The target was a bacterial protein of the nuclear transport factor 2 family. Its binding site spanned a helix near the N-terminus, the following loop and a neighboring strand.

Target sequence: MTTAPVQVLQALLANPRDLANVKSVTTPDVTYVSLSEDNPELKRYLPWTGTNTGPEAIGRAFEGIGRAWETKAFEVREVIEQGDKVAMFGSFTYRGRQSGQEITSPFSLLAKLRDGKIHYLQFLEDTFGTSGTLGRPRS

Starting design, a 65-residue minibinder: MSKKEELEEIKKEFMKYLNDLFNEIQKANDEGKSGESKSLRKRFSMAYEILIILQRAIKEIEANQ

Co-folded model of the target and the binder:
């Protein structure tokens, strides 16, 4: 019995700060693209962003997210699976820990599996909206 | 209502159930309740198989159109 690609992705998302969990569902050379592939300005605000390699990078990203935001909700609304690829679309609601501001952002995820483990993962969101919740509210 | 439309409505309702369960997992993680988290993740994984079956059924109807 084989685990479906979407279940492997959901196992990652269910416990992404547990490095043992992340390693169990990713390849050692996994590529993780957080938001933009290469955006130095974004990286000043969100240091985990860009193109990263290895399961530790995924853990660091979710740790960084947890330091910046409290996650109020994460809702998957569409799942598309074909072969070793799975795409998810939905929304999440964050509360900025410094600002106290909430934002509901759309998200998308694309995962590509190799031998039943994630070897490529891309996460996208409304960075204009989420970055606006990082600092003090502006007047 | 067509058979496909009925399955899509059932899928939507079941996705709400799965999303609620996922959020319970995150709450357990945030509260350090690792045993509760593990139990909830097991339930989530098993229940997710139903979503996969629903999507497969819808795909079969589309393929026969």
């Amino acid at each position: 019995m084989t685990t479906a690609p979407v279940q492997v992705l959901q196992a990652l998302l269910a416990n992404p700060r547990d490095l043992a969990n992340v390693k169990s569902v990713t390849t050692p050379d996994v590529t993780y693209v957080s938001l933009s592939e290469d955006n130095p300005e974004l990286k000043r605000y969100l240091p985990w962003t860009g193109t990263n390699t290895g399961p530790e990078a995924i853990g660091r990203a979710f740790e960084g997210i947890g330091r910046a935001w409290e996650t109020k909700a994460f809702e998957v609304r569409e799942v598309i699976e074909q072969g070793d690829k799975v795409a998810m679309f939905g929304s999440f609601t964050y509360r900025g820990r410094q600002s106290g501001q909430e934002i509901t952002s759309p998200f998308s995820l694309l995962a590509k599996l190799r031998d039943g483990k994630i070897h490529y993962l891309q996460f996208l969101e409304d960075t204009f909206g989420t970055s606006g919740t990082l600092g003090r509210p502006r007047s | 209502m067509s058979k496909k439309e009925e399955l899509e409505e059932i899928k939507k309702e079941f996705m709400k159930y799965l999303n609620d369960l996922f959020n319970e997992i995150q709450k357990a993680n945030d509260e350090g309740k690792s045993g509760e988290s593990k139990s909830l993740r097991k339930r989530f994984s098993m229940a997710y198989e139903i979503l996969i079956i629903l999507q497969r059924a819808i795909k079969e109807i589309e393929a026969n159109q």

All structures and binding effects were computed estimates and would need confirmation by experiment. Each round changed the parent, meaning the best design up to that point.

Round 1 tested N19Q/Y48F. Binder Asn19 lay against target Glu75 and Val76, hydrogen-bonding to the Val76 backbone, while binder Tyr48 covered target Val6 and Gln10 and hydrogen-bonded to the latter. Computed binding went down sharply. No reliable placement emerged, so the longer amide and the missing hydroxyl could not be assessed separately.

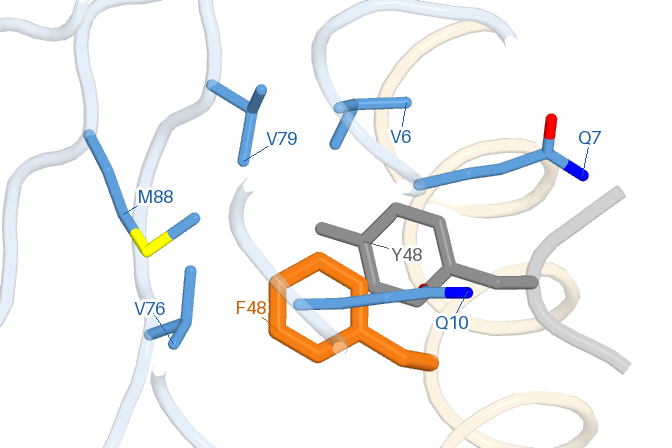
Y48F near target Val6, Gln7 and Gln10, with the old side chain gray, the new one orange and target residues blue. Throughout, dashed lines are the polar contacts of just the one model drawn; the text goes by what most predictions agree on, which may be fewer bonds.

In round 2, Y48H/Q55W replaced the same tyrosine and binder Gln55, which hydrogen-bonded to the backbone of target Val79. The pair was predicted to be highly damaging. The complex was uncertain, but histidine offers less nonpolar surface, and tryptophan may have been too bulky.

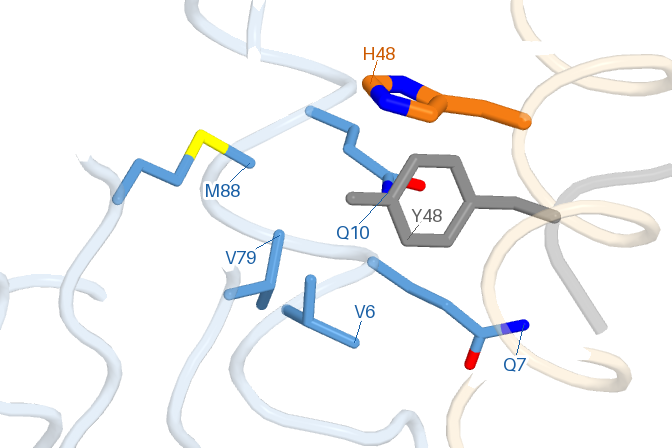
Y48H beside target Val6, Gln7 and Gln10.

Round 3 introduced F22L/E49F. Binder Phe22 nestled among target Leu13, Ala14 and Phe74, whereas binder Glu49 only grazed target Gln7. The substitutions were predicted to weaken binding greatly. Without a dependable model, one possibility was that leucine covered this hydrophobic patch less well than a flat ring.

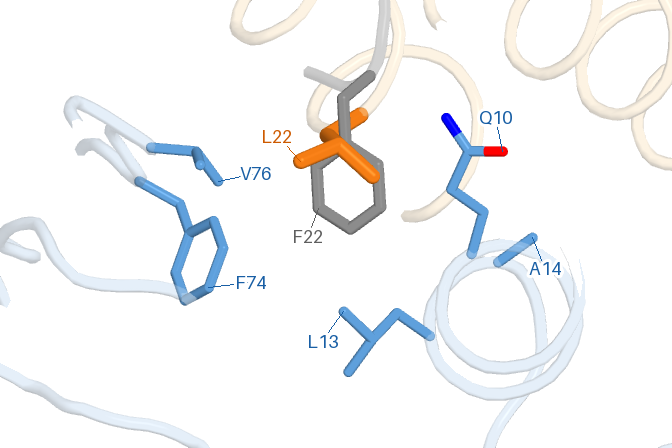
F22L among target Leu13, Ala14 and Phe74.

F22Y/R41K, in round 4, altered that phenylalanine and binder Arg41, which rested on target Ala14. This was expected to hurt considerably. The binding mode was unresolved, although a tyrosine hydroxyl could be costly to bury among nonpolar groups.

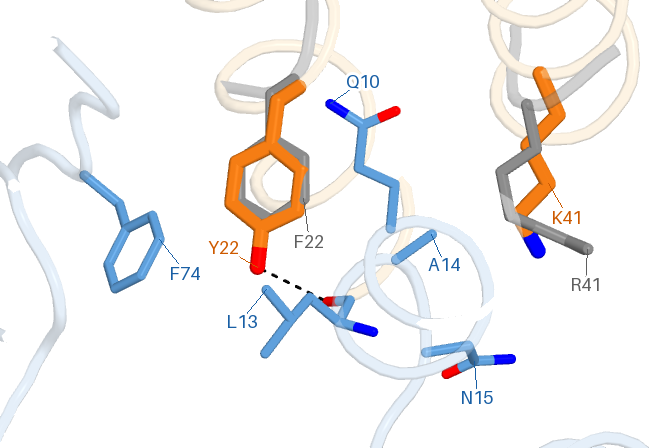
F22Y/R41K near target Leu13, Ala14, Asn15 and Phe74.

Round 5 brought I25T/I52M. Binder Ile25 brushed target Ala14, and binder Ile52 sat against target Val6 and Gln7. Computed binding fell steeply, and no trustworthy contacts were available to explain it. Threonine's polarity or methionine's flexibility might have contributed.

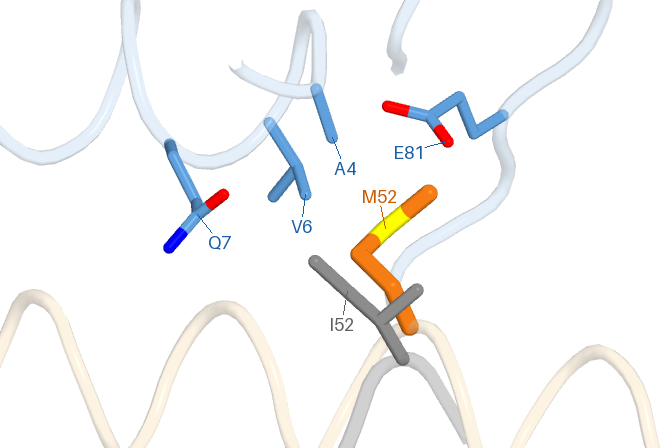
I52M overlaid on the parent's pose, near target Val6 and Gln7.

Round 6, N19P/I52V, changed the binder asparagine at target Glu75 and Val76 and the isoleucine at target Val6 and Gln7. The combination was predicted to diminish binding. Its docking was uncertain, but proline tends to disrupt helices, and valine shortens the reach of position 52.

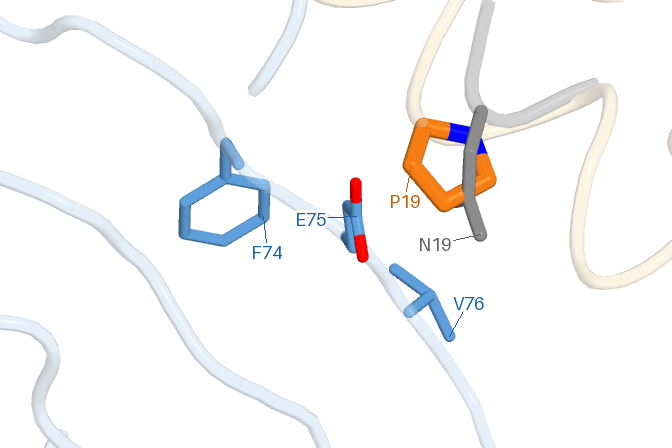
N19P overlaid on the parent's pose, beside target Phe74, Glu75 and Val76.

In round 7, F22V/K59M replaced the binder ring at the hydrophobic patch and binder Lys59, which scarcely reached target Glu81. The result was predicted to be very damaging. No clear complex was obtained; the small valine may have left the patch underfilled.

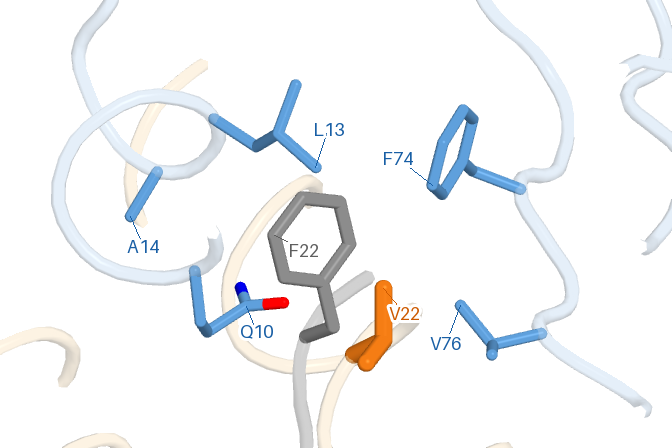
F22V facing target Leu13, Ala14 and Phe74.

Round 8 tested M15W/N23Y. Binder Met15 leaned on target Val76 and Arg77, and binder Asn23 hydrogen-bonded to the backbone of target Phe74. Computed binding went down substantially. The pose could not be established, though the new aromatic rings might have crowded the target strand.

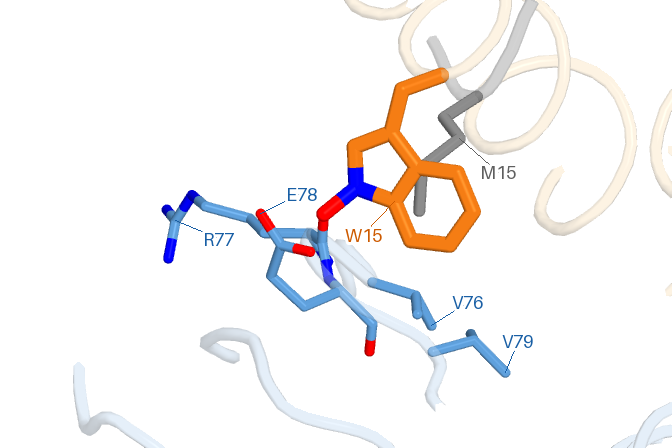
M15W alongside target Val76, Arg77, Glu78 and Val79.

Round 9 combined Q26N/Y48F, changing binder Gln26, which hydrogen-bonded to the backbone of target Ala14, and the tyrosine over target Val6 and Gln10. This was expected to hurt badly. Contacts were again indeterminate. Y48F was shared with round 1, but the shorter amide could also have fallen short of Ala14.

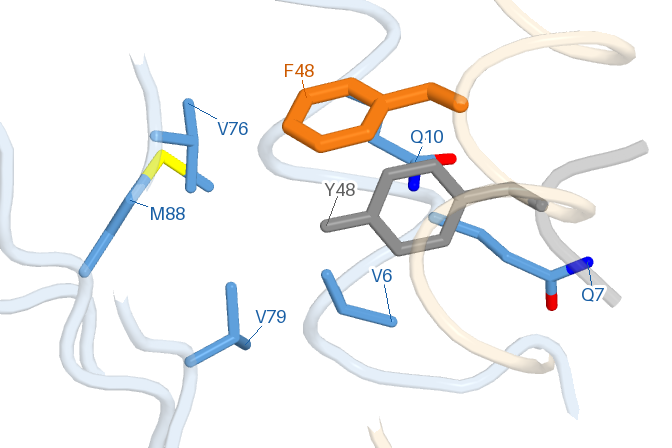
Y48F next to target Val6, Gln7 and Gln10.

M15Q/I25L, in round 10, replaced the binder methionine on target Val76 and Arg77 and the isoleucine bordering target Ala14. The pair was predicted to weaken binding severely. No credible arrangement was found, leaving these fairly modest changes unexplained.

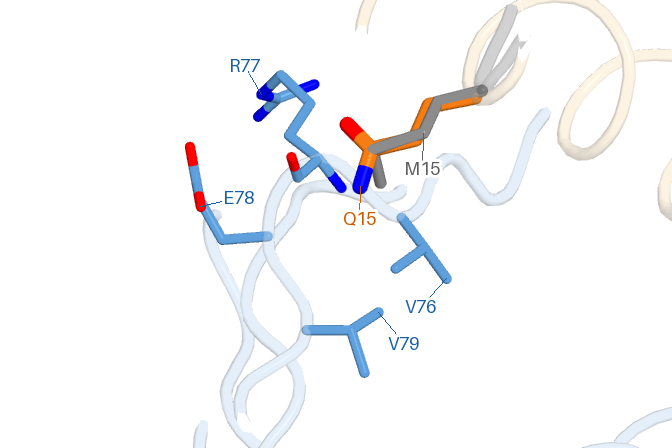
M15Q overlaid on the parent's pose, near target Val76 and Arg77.

Round 11 applied M15S/F22M to the same methionine and the binder ring among target Leu13, Ala14 and Phe74. Computed binding dropped markedly, with no settled pose. Every replacement of Phe22 had accompanied a large loss, suggesting a need for a rigid, nonpolar ring, although none was tested alone.

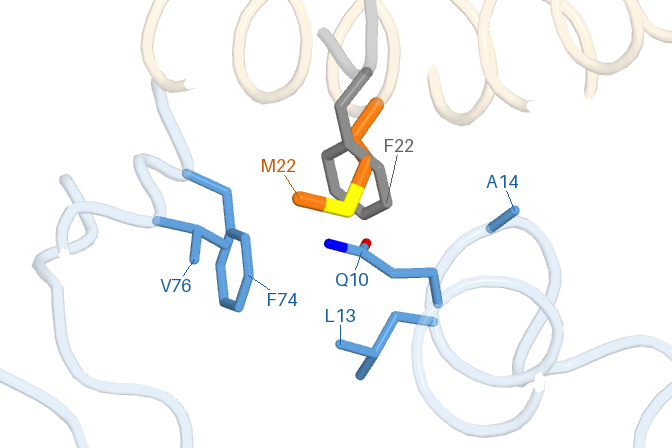
F22M among target Leu13, Ala14 and Phe74.

Round 12 introduced F44Y/S45D. Binder Phe44 lay on target Gln10, and the backbone of binder Ser45 hydrogen-bonded to target Gln7. The substitutions were predicted to be damaging. The interface was poorly defined, but the added hydroxyl and charge may have been hard to bury against the target helix.

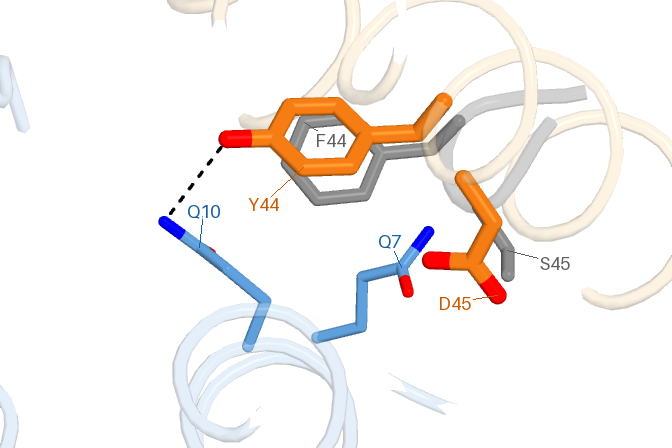
F44Y/S45D opposite target Gln7 and Gln10.

In round 13, N23V/K59R changed the binder asparagine bonded to the target Phe74 backbone and the lysine near target Glu81. The pair was predicted to boost binding greatly and became the parent. Val23 settled against target Lys72 and Ala73, while Arg59 made no lasting contact, suggesting that a compact nonpolar group on the strand mattered more. Binder Asn19 gained contact with target Phe74, binder Gln26 reached target Thr71, and binder Asp30 added a salt bridge to target Arg97. Binder Met15 left target Val76, and binder Tyr48 lost its hydrogen bond to target Gln10, so neither interaction appeared essential.

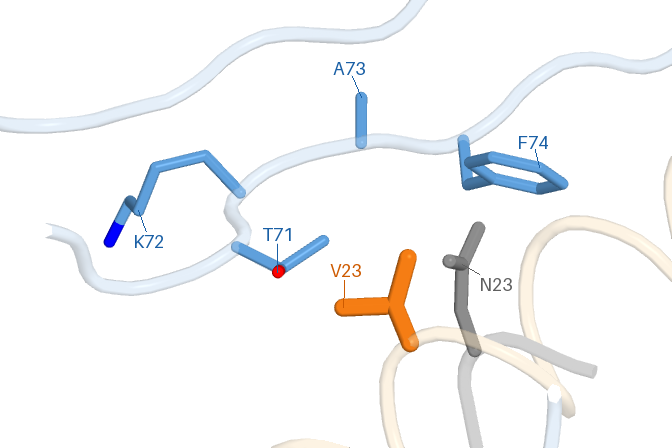
N23V beside target Thr71, Lys72, Ala73 and Phe74.

Round 14 tested D30N/Y48M. Binder Asp30 formed salt bridges with target Arg17 and Arg97, and binder Tyr48 still covered target Val6 and Gln10. Computed binding went down heavily. No firm placement resulted, but neutral asparagine cannot form salt bridges, and methionine lacks tyrosine's broad face.

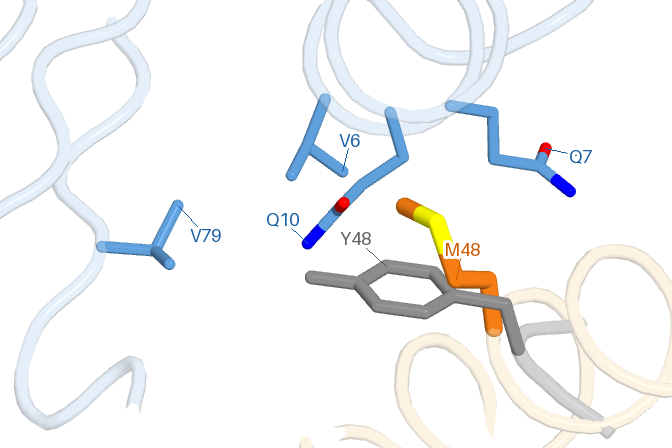
Y48M overlaid on the parent's pose, near target Val6 and Gln10.

Round 15, I25D/D30S, replaced the same aspartate and binder Ile25, which by then pressed against target Ala14. This was predicted to diminish binding strongly. The binder shifted: Asp25 only skimmed target Gln10 and Ala14, and Ser30 had no stable partner. Binder Asn19, Phe22 and Val23 lost contact with target Phe74, Ala14 and Lys72, respectively. Removing the charge facing the arginines and adding one beside a methyl group were both plausible causes.

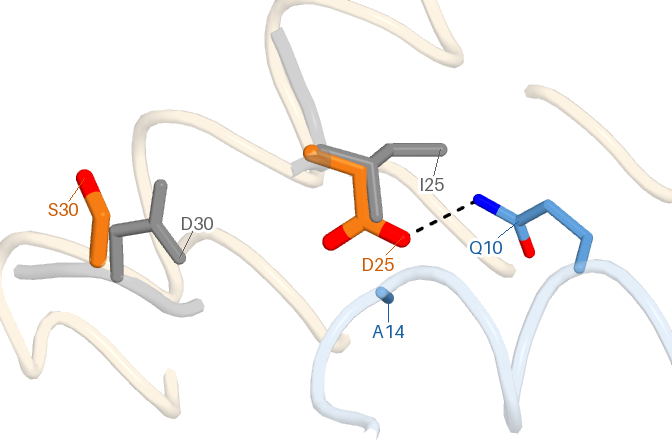
I25D/D30S near target Gln10 and Ala14, with the old binder overlaid on the new pose.

Round 16 brought S45L/I52L. In the parent, binder Ser45 made only glancing contact with target Gln7, while binder Ile52 rested on it. The pair was predicted to strengthen binding and was carried forward. Leu45 covered target Gln10 and Ala11, and Leu52 spanned target Val6 and Gln7, probably burying more of the helix. Binder Asn29 gained contact and a hydrogen bond with target Asn15, and binder Arg41 formed a salt bridge with target Asp18. Binder Asn19 lost its bond to the target Val76 backbone.

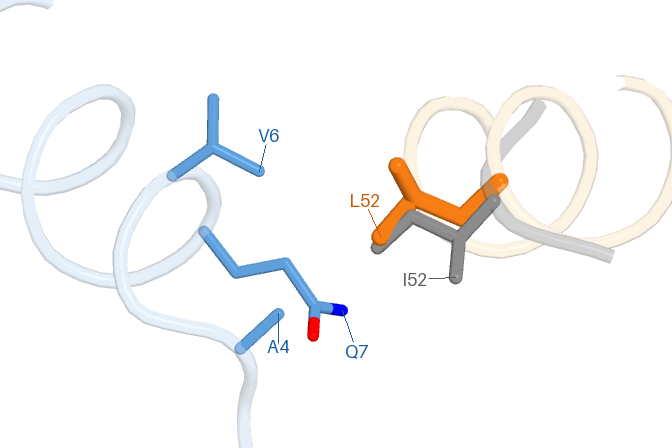
I52L near target Ala4, Val6 and Gln7.

In round 17, Q26N/Y48S changed binder Gln26, which bonded to the target Ala14 backbone and touched Thr71, and the tyrosine over target Val6 and Gln10. The variant was predicted to be severely damaging. Asn26 kept the Thr71 contact but lost the bond, and Ser48 hydrogen-bonded to Gln10 without covering Val6. Binder Phe22 also lost contact with target Ala14, and binder Asn29 lost its hydrogen bonds. Binder Met15 and Asn19 regained their interactions with target Val76, and binder Phe44 reached Ala14, but these apparently could not offset the shortened side chains.

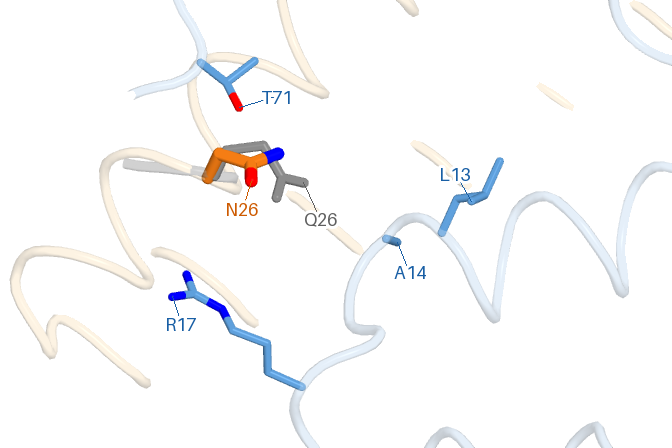
Q26N near target Leu13, Ala14, Arg17 and Thr71.

The best design came from round 16 and carried N23V/S45L/I52L/K59R. It had a confidently modelled interface and was predicted to bind far better than the starting design.

Final sequence: MSKKEELEEIKKEFMKYLNDLFVEIQKANDEGKSGESKSLRKRFLMAYEILLILQRAIREIEANQ

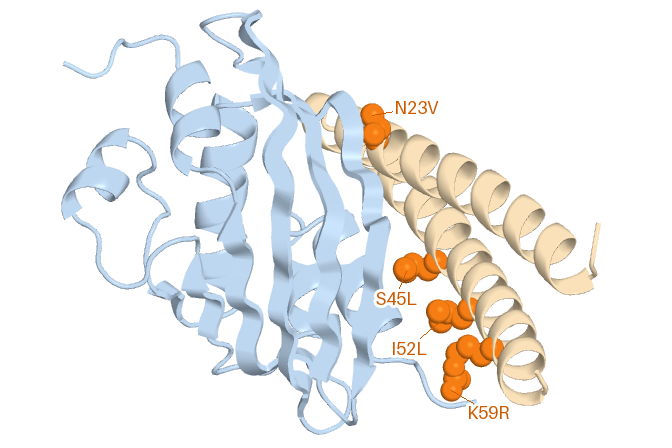
The final complex, with the target pale blue, the binder pale orange and side chains that differ from the start as orange spheres.

Because substitutions came in pairs, individual preferences remained inferences. On the binder's first helix, the predictions favored phenylalanine at 22 against target Leu13, Ala14 and Phe74, a compact nonpolar valine at 23 against Lys72 and Ala73, and isoleucine at 25 beside Ala14. Asn19 lined the target strand, the amides of Gln26 and Asn29 reached the target Ala14 backbone, and a negative charge at 30 paired with target Arg17 and Arg97.

On the second helix, they favored broad coverage of target Val6, Gln7, Gln10 and Ala11 by Phe44, Leu45, Tyr48 and Leu52, with Arg41 opposite target Asp18. They argued against replacing Phe22 or Tyr48, even with similar rings, and against shortening Gln26, neutralizing Asp30, placing proline at 19, or introducing aspartate at 25 or 45.